# Side-chain recognition between a minibinder and phosphoglycerate mutase

Target, a bacterial phosphoglycerate mutase: MKKTLHLFRHGETDWNAIRRLQGHTDIPLNDEGRKQARGLQKYFAENPVDVFYSSDLKRAHETAQLANFVLQKPLTTSPELRESFLGDLEGKTRDEVFVLYGEEDWQRWSSVRAEDADFCLPGAESSRETVSRVLRFLTRFCQEHDFTSAGICTHGLVMRRLLHSLNPELKSLIAVPNCRVYPITYDLELKKFHFNHSE

Starting minibinder, 87 residues: QGFYDPEELNLSPEERRERFKQRQAKFRIYYLARKKKLLEAGEEAEELLEELEEFWEEYQGITPEEDRKKYLSYLFDTEEEIEDTLY

Co-folded model of the target and the binder:
């Protein structure tokens, strides 16, 4: 028996629009982000779910609320679905990170390769830490709740890190623009998540 | 592959229309339930009811081909979309 999780990224914020790293900084959706989130109503009309969960950060919670407008299923938040913790990187642009730490460290931080899994910039979560935290929550959620499918609103770096860990044979980086949705499945018998993506 | 199935790209327009109609019929139950609750709430929910009806009108107007185009974007990520993921 399998459960389906529709992972989706929150809508746009003003910091997305100017490419400023957000992490745990609680920036709300902007007007474009709310429009994008309303567009998820059509996705969930095609793919109805039994329940929603979201990160407790405003941008994710509001996106899930808007996505849930028609279905009106139970919606709960969890800090375990937050974006990767970025520490001192929060509020910085790529150029500012380049000045502080160099381009090579940016590339390793943004990498999904296995050899970079434990790499982190000062104060930030590594890929392994992000994936472990979110998988632990999603596993518990799938095992302890009675549902067939769920909508899970989280963040860009979380989704990229998780999806590549679930399918290490992917050759290209997964794009996760605002409100992009990727389904994954949990096999209750094998106790494993699967992500299948055509390239 | 909840929103996208590679075999759906090879379906005829008629086959795709039929599958879409089946999905619409399943969702209609949720729409009617939401509408009923908003009508029972009375004038307080008037703005929300207008929003629901606007959504439903738009949703019914989506053709299977328009719906298919929406999901094709997952095949061709741009460099900008890949970079935007980080922020």
């Amino acid at each position: 028996m399998k459960k389906t999780l529709h992972l989706f990224r929150h809508g746009e914020t003003d910091w997305n629009a100017i490419r400023r790293l957000q992490g745990h900084t609680d920036i709300p959706l902007n007007d474009e982000g709310r429009k994008q989130a309303r567009g998820l109503q059509k996705y969930f009309a095609e793919n109805p779910v039994d329940v929603f969960y979201s990160s407790d950060l405003k941008r994710a919670h509001e996106t899930a609320q808007l996505a849930n407008f028609v279905l009106q299923k139970p919606l709960t938040t969890s800090p375990e679905l937050r974006e990767s913790f970025l520490g001192d990187l929060e509020g910085k642009t790529r150029d500012e990170v380049f000045v502080l730490y160099g381009e090579e460290d940016w590339q390793r931080w943004s990498s999904v390769r296995a050899e970079d899994a434990d790499f982190c910039l000062p104060g930030a979560e590594s890929s392994r830490e992000t994936v472990s935290r979110v998988l632990r929550f999603l596993t518990r959620f799938c095992q302890e709740h009675d549902f067939t499918s769920a909508g899970i609103c989280t963040h860009g770096l979380v989704m990229r890190r998780l999806l590549h860990s679930l399918n290490p044979e992917l050759k290209s980086l997964i794009a996760v623009p605002n409100c992009r949705v990727y389904p994954i499945t949990y096999d209750l018998e094998l106790k494993k998540f699967h992500f299948n993506h055509s390239e | 592959q909840g929103f996208y199935d590679p075999e759906e790209l090879n379906l005829s327009p008629e086959e795709r229309r039929e599958r879409f109609k089946q999905r619409q019929a399943k969702f209609r139950i949720y729409y009617l339930a939401r509408k009923k609750k908003l009508l029972e709430a009375g004038e307080e929910a008037e703005e929300l009811l207008e929003e629901l009806e606007e959504f439903w009108e738009e949703y019914q107007g989506i053709t299977p081909e328009e719906d298919r185009k929406k999901y094709l974007s997952y095949l061709f990520d741009t460099e900008e979309e890949i970079e935007d993921t980080l922020y």

The binder's second and third helices lie against a target surface that includes Lys42, Ala45, Glu46, Phe69 and Val70. Its N-terminal loop lies by target Tyr43 and Pro183, while its acidic C-terminal end reaches among target Arg9, Arg19, Arg94 and Arg160.

All structures and outcomes here are computed predictions rather than measurements. Each variant is compared with the parent sequence, the best design up to that point.

## Y30Q

By the model's reckoning, the Y30Q variant is a far stronger binder than the parent sequence. In binder helix 2, Tyr30 rests against target Pro48, Leu71 and Lys73. Glutamine keeps the first two partners and exchanges Lys73 for Ala45, while the distant binder Tyr4 gains a backbone hydrogen bond with target Val181. A slimmer polar side chain may seat the helix better. Y30Q is carried forward.

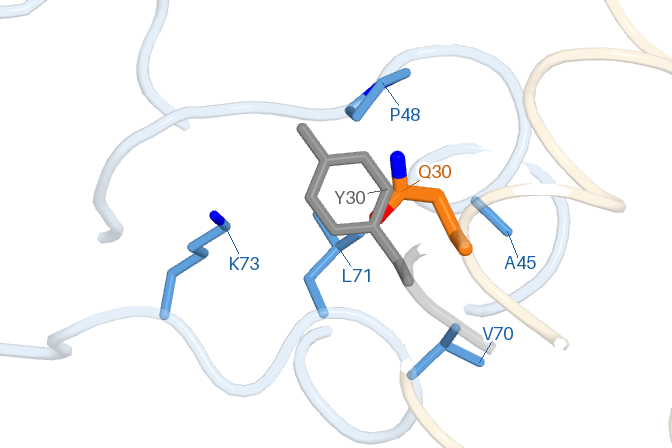
Y30Q beside target Ala45, Pro48 and Leu71, with the old side chain gray, the new one orange and target residues blue. Each close-up shows one of several predicted models, with close polar atoms joined by dashes; the text follows the consensus of the predictions, so the two can differ.

## L48F and Y71A

With L48F and Y71A, predicted binding weakens sharply. Binder Phe48 in helix 3 meets target Phe69 more fully than leucine does, but Ala71 in helix 4 gives up the tyrosine's packing against target Tyr43 and its hydrogen bonds to Glu46 and Asn47. That loss is the likelier cause, although the mutations are not separated.

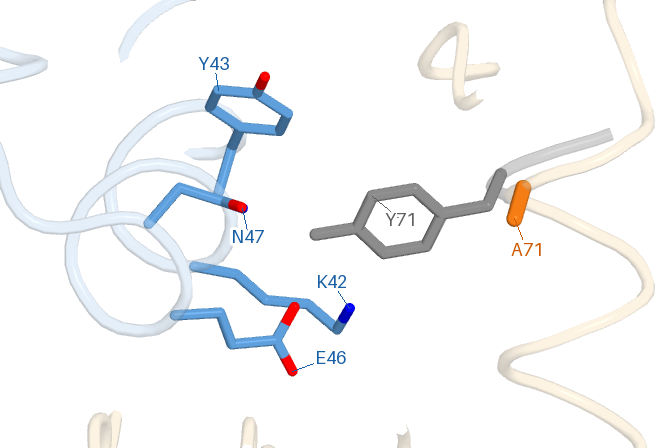
Y71A near target Tyr43, Glu46 and Asn47.

## D77P

The computed verdict on D77P is that it strongly destabilizes binding. This binder loop position still touches target Ala175, but proline cannot keep the aspartate's salt bridge to target Arg180. Binder Phe3 and Tyr4 also lose contacts with target Val181. The cost may come from leaving the arginine without a replacement acidic partner while the N-terminal loop loosens.

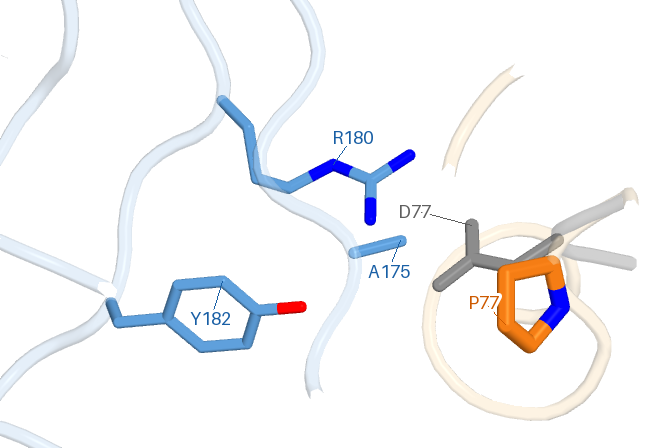
D77P with target Ala175, Arg180 and Tyr182.

## Q30L

Set against the parent sequence, Q30L is predicted to be far worse. Leucine retains target Pro48 and Leu71 but misses Ala45, and binder Lys26 and Phe27 lose contact with target Glu46. Since leucine and glutamine are similar in size, trimming bulk seems insufficient here. The polar amide, or its reach to target Ala45, probably matters.

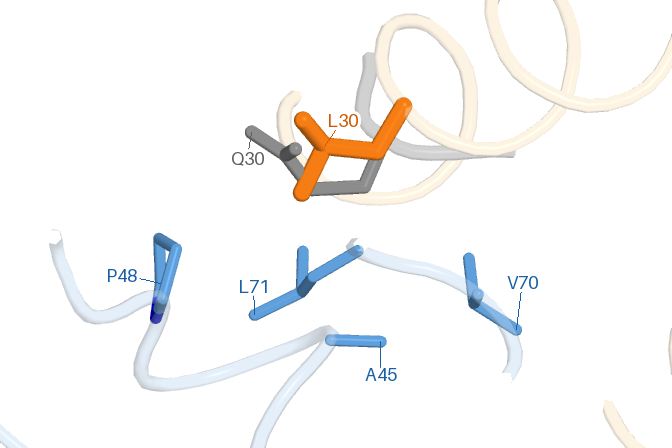
Q30L among target Ala45, Pro48, Val70 and Leu71.

## Y4H and R23V

If Y4H and R23V are tested together, the variant is expected to come out far behind the parent sequence. Binder Tyr4 lies against target Tyr182, Pro183, Phe195 and His197, with hydrogen bonds from both backbone and side chain. Histidine only grazes this region. In helix 2, Val23 still touches target Glu46 but lacks arginine's complementary charge. Either mutation could contribute, though the visible loss is greater at position 4.

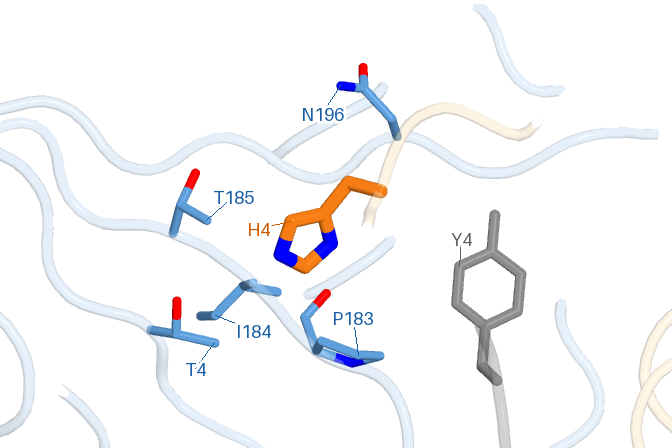
Y4H near target Pro183 and Asn196, with the old binder laid onto the new pose.

## F3Y, K70Q and Y74G

The model rates the variant with F3Y, K70Q and Y74G a stronger binder than the parent sequence. Binder Tyr3 keeps its ring against target Tyr43 and adds hydrogen bonds to the backbone of Gly39 and Tyr43. In helix 4, Gln70 hydrogen-bonds to target Lys42, where the like-charged lysine has no lasting contact. Binder position 74 only skims the target as either tyrosine or glycine. The new polar contacts plausibly help, but no single mutation can take the credit. All three are carried forward.

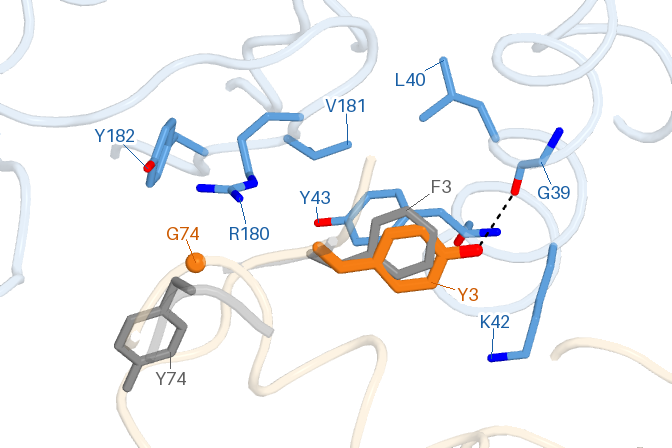
F3Y and Y74G with target Gly39, Tyr43, Arg180 and Tyr182.

## K37Q

With K37Q, predicted binding holds steady. Lys37 in binder helix 2 has no persistent partner, and glutamine merely brushes target Gln72. The position appears too peripheral for this exchange to matter, and the parent sequence keeps lysine.

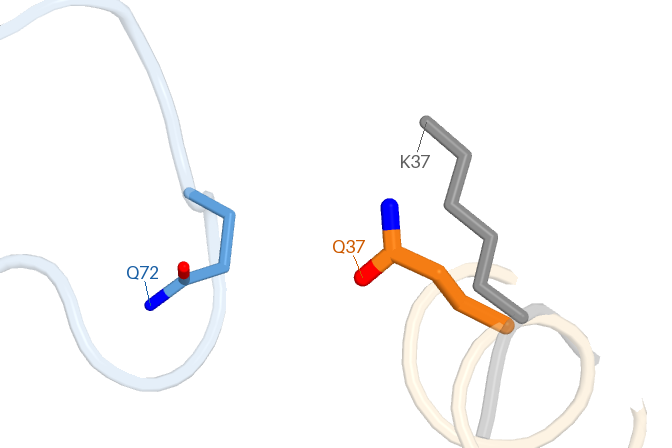
K37Q beside target Gln72.

## R23Y

The R23Y mutation is judged, in prediction, strongly destabilizing for binding. Tyrosine still lies against target Glu46, but binder Lys26 and Phe27 lose their contacts with that glutamate, as they do in the variant containing R23V. A flexible, positive side chain seems to suit this acidic spot in a way that neutral packing does not.

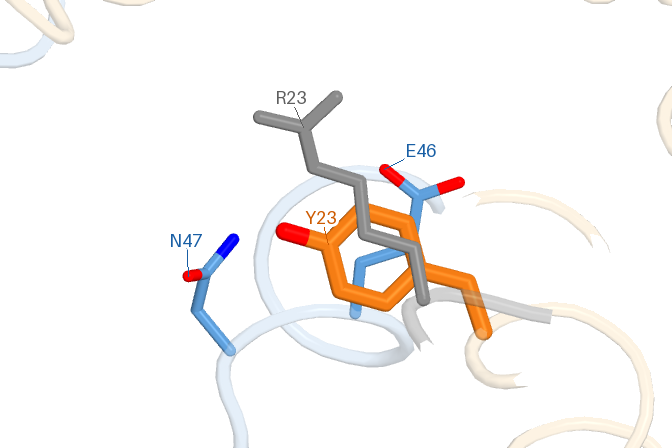
R23Y beside target Glu46 and Asn47.

## Y87W

Compared with the parent sequence, Y87W is computed to be about equivalent. The binder's last residue keeps its backbone hydrogen bonds to target Asn16 and Gln22 and its packing against Arg19, Arg20, Leu21 and Trp106. The larger ring also reaches target Thr93 and Arg94, while binder Glu83 loses contact with target Arg19. The extra surface brings no evident gain, so tyrosine stays.

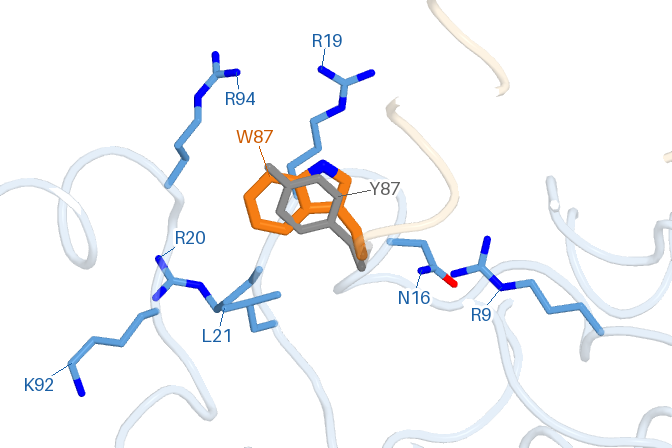
Y87W among target Asn16, Arg19, Arg20, Leu21 and Arg94.

## F27A and D77P

A variant combining F27A and D77P is expected to come out ahead of the parent sequence. In helix 2, Ala27 keeps the packing and backbone hydrogen bond with target Ala45 but no longer touches Glu46. Pro77 again forfeits the salt bridge to target Arg180, but this time binder Glu81 forms one instead.

That compensation may explain why a mutation so costly alone is acceptable here. The parent sequence has also changed since then, so the difference cannot be assigned to F27A alone. Both mutations are carried forward.

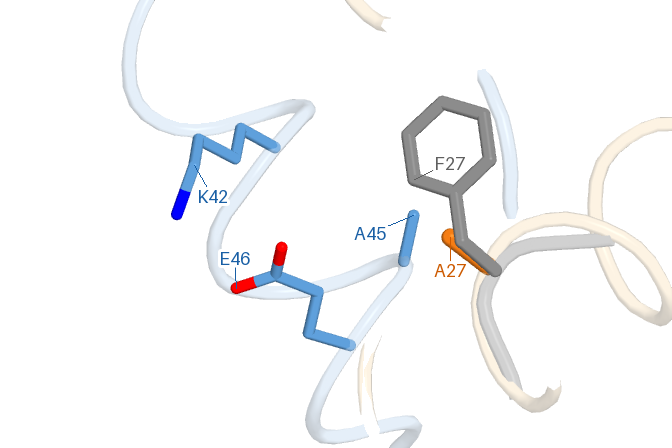
F27A beside target Lys42, Ala45 and Glu46.

## A27V and G74Y

By the model's estimate, the variant with A27V and G74Y is a weaker binder than the parent sequence. Both residues add contacts: Val27 reaches target Glu46, and Tyr74 meets target Arg180 and Tyr182 and hydrogen-bonds to the Val181 backbone. Binder Gly2, however, loses its hydrogen bonds to that same Arg180 and Val181. The tyrosine may compete with the binder's own N-terminus for this strand.

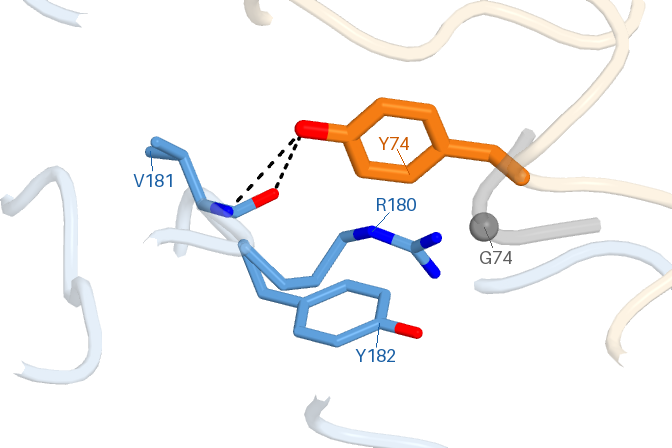
G74Y against target Arg180, Val181 and Tyr182.

## L86D and Y87F

With L86D and Y87F, modelled binding is essentially unchanged. In helix 5, Asp86 keeps contact with target Trp106 and trades packing against Ser110 for a salt bridge to Arg160. Binder Phe87 preserves the tyrosine's contacts, suggesting that the hydroxyl is dispensable. Binder Glu83 switches its salt bridge from target Arg94 to Arg19. The exchanges appear to balance, and neither mutation is kept.

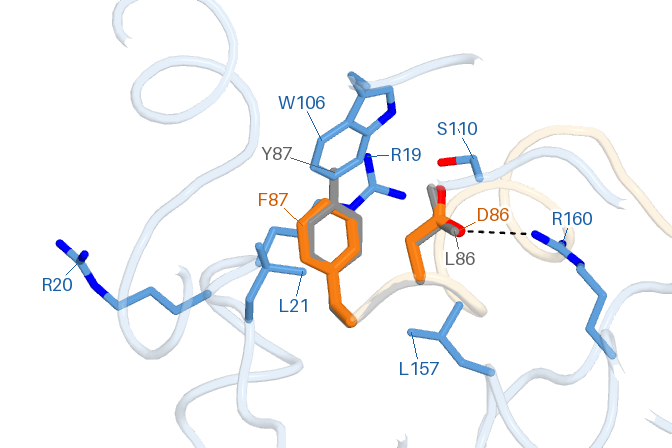
L86D and Y87F among target Arg19, Trp106, Ser110 and Arg160.

## Y71S, L75A and E80A

For Y71S, L75A and E80A together, the predicted effect on binding is destabilizing. Binder Leu75 and Glu80 have only glancing contacts to lose, whereas Ser71 abandons target Tyr43, Glu46 and Asn47. Serine has a hydroxyl but presumably lacks the reach to use it here. This agrees with the variant containing Y71A, although neither isolates position 71.

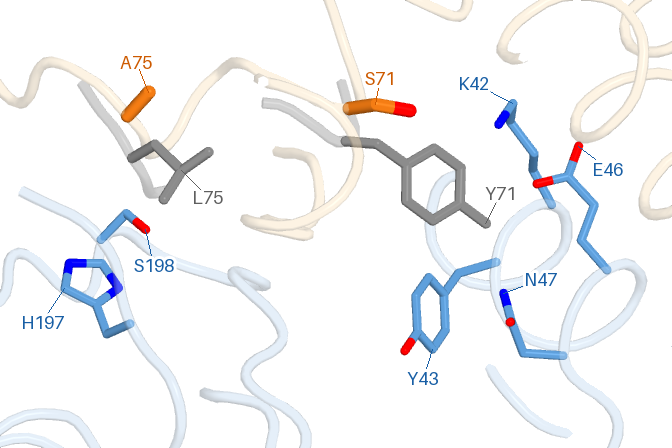
Y71S and L75A with target Tyr43, Glu46, Asn47, His197 and Ser198.

## A27V and E83Q

Relative to the parent sequence, A27V with E83Q is predicted to be about equal. Binder Val27 again touches target Ala45 and Glu46, while Gln83 in helix 5 loses the salt bridge to target Arg94. Unless their effects cancel, both are tolerated, which points to G74Y as the likelier liability in the earlier pairing with A27V. The parent sequence stands.

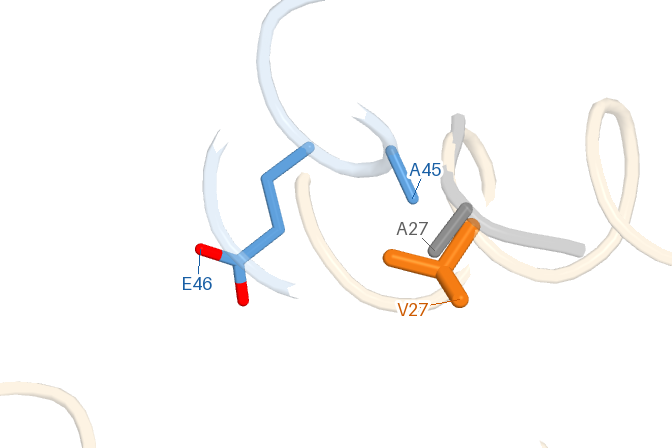
A27V beside target Ala45 and Glu46.

## F55L, L75H and E81V

Tested together, F55L, L75H and E81V are expected to fall far behind the parent sequence. The model cannot place this variant reliably, so there are no new contacts to explain the result. In the parent sequence, Phe55 of helix 3 sits against target Gln41, Lys42 and Val70, Glu81 pairs with target Arg180, and Leu75 is marginal. Losing both the ring and the charge is a plausible but unproven cause.

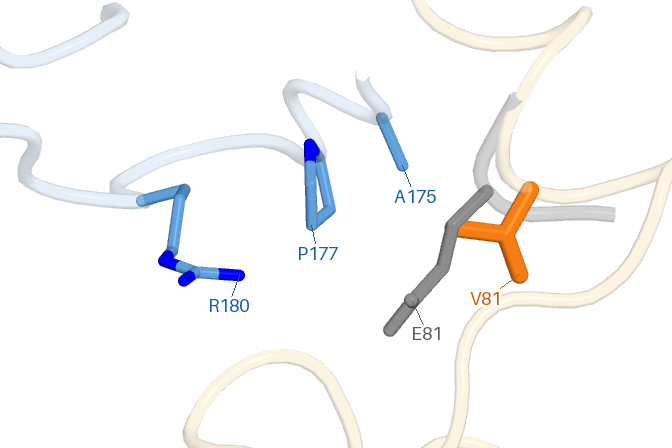
E81V near target Ala175, Pro177 and Arg180.

## F55W

The model finds the F55W variant about as good a binder as the parent sequence. Tryptophan keeps target Gln41 and Val70 as neighbors and exchanges Lys42 for Ala45. This surface apparently accepts a larger aromatic ring without rewarding it, and phenylalanine is retained.

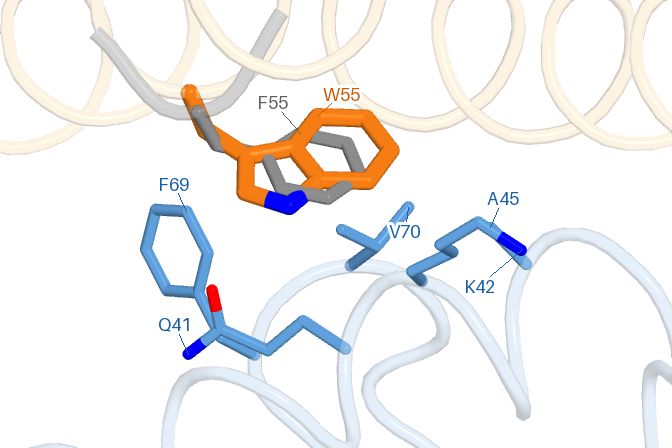
F55W among target Gln41, Lys42, Ala45 and Val70.

## G74Y and T85Y

With G74Y and T85Y, predicted binding weakens. Thr85 in binder helix 5 fits against target Gly156, Arg160 and Val176, hydrogen-bonding to the latter two. Tyrosine, probably too large for that niche, makes only a backbone hydrogen bond to target Arg9. Binder Tyr74 again meets the strand around target Arg180 as the binder's N-terminus loses contacts there. Either mutation could account for the decline.

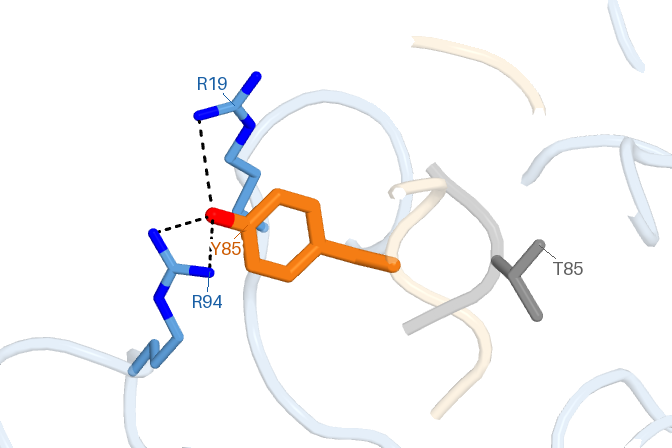
T85Y near target Arg19 and Arg94, with the old binder laid onto the new pose.

## The resulting design and what the target favors

The best design overall carries F3Y, F27A, Y30Q, K70Q, Y74G and D77P. It is predicted to bind far better than the starting design, and its interface is modelled with confidence.

Final sequence: QGYYDPEELNLSPEERRERFKQRQAKARIQYLARKKKLLEAGEEAEELLEELEEFWEEYQGITPEEDRKQYLSGLFPTEEEIEDTLY

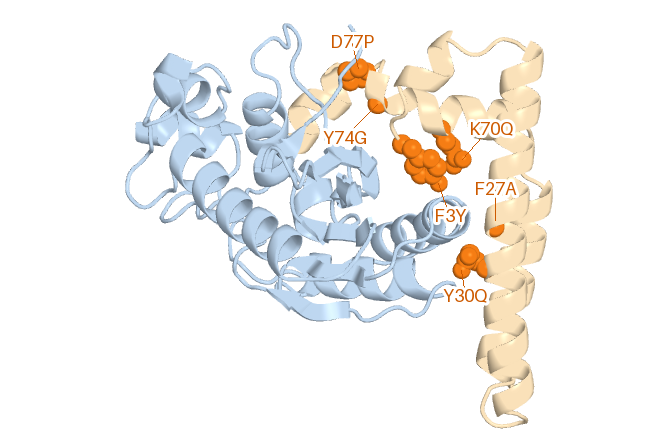
The whole final complex, with the target pale blue, the binder pale orange and side chains that differ from the start as orange spheres.

Against the target's Lys42 to Pro48 stretch, the predictions favor well-placed polar groups. The clearest case is glutamine at binder position 30, far ahead of tyrosine or leucine, together with arginine at 23 beside target Glu46. Combined mutations also support tyrosine at 3 and 71, glutamine at 70 and a small residue at 27. Position 55 accepts either phenylalanine or tryptophan.

Along the target's Arg180 to Pro183 strand, they favor an undisturbed N-terminal loop with tyrosine at binder position 4, glycine at 74, and an acidic partner for the arginine at 77 or 81. At the binder's C-terminal end, they favor compact, hydrogen-bonding threonine at 85 and accept any of the three aromatic residues tried at 87, with some latitude at 83 and 86.

The predictions argue against shortening binder Tyr4 or Tyr71, replacing Arg23 with a neutral residue, leaving target Arg180 without a salt bridge, and putting bulky rings at binder positions 74 or 85. On this target, a mutation's new contacts need to be weighed against those it displaces elsewhere.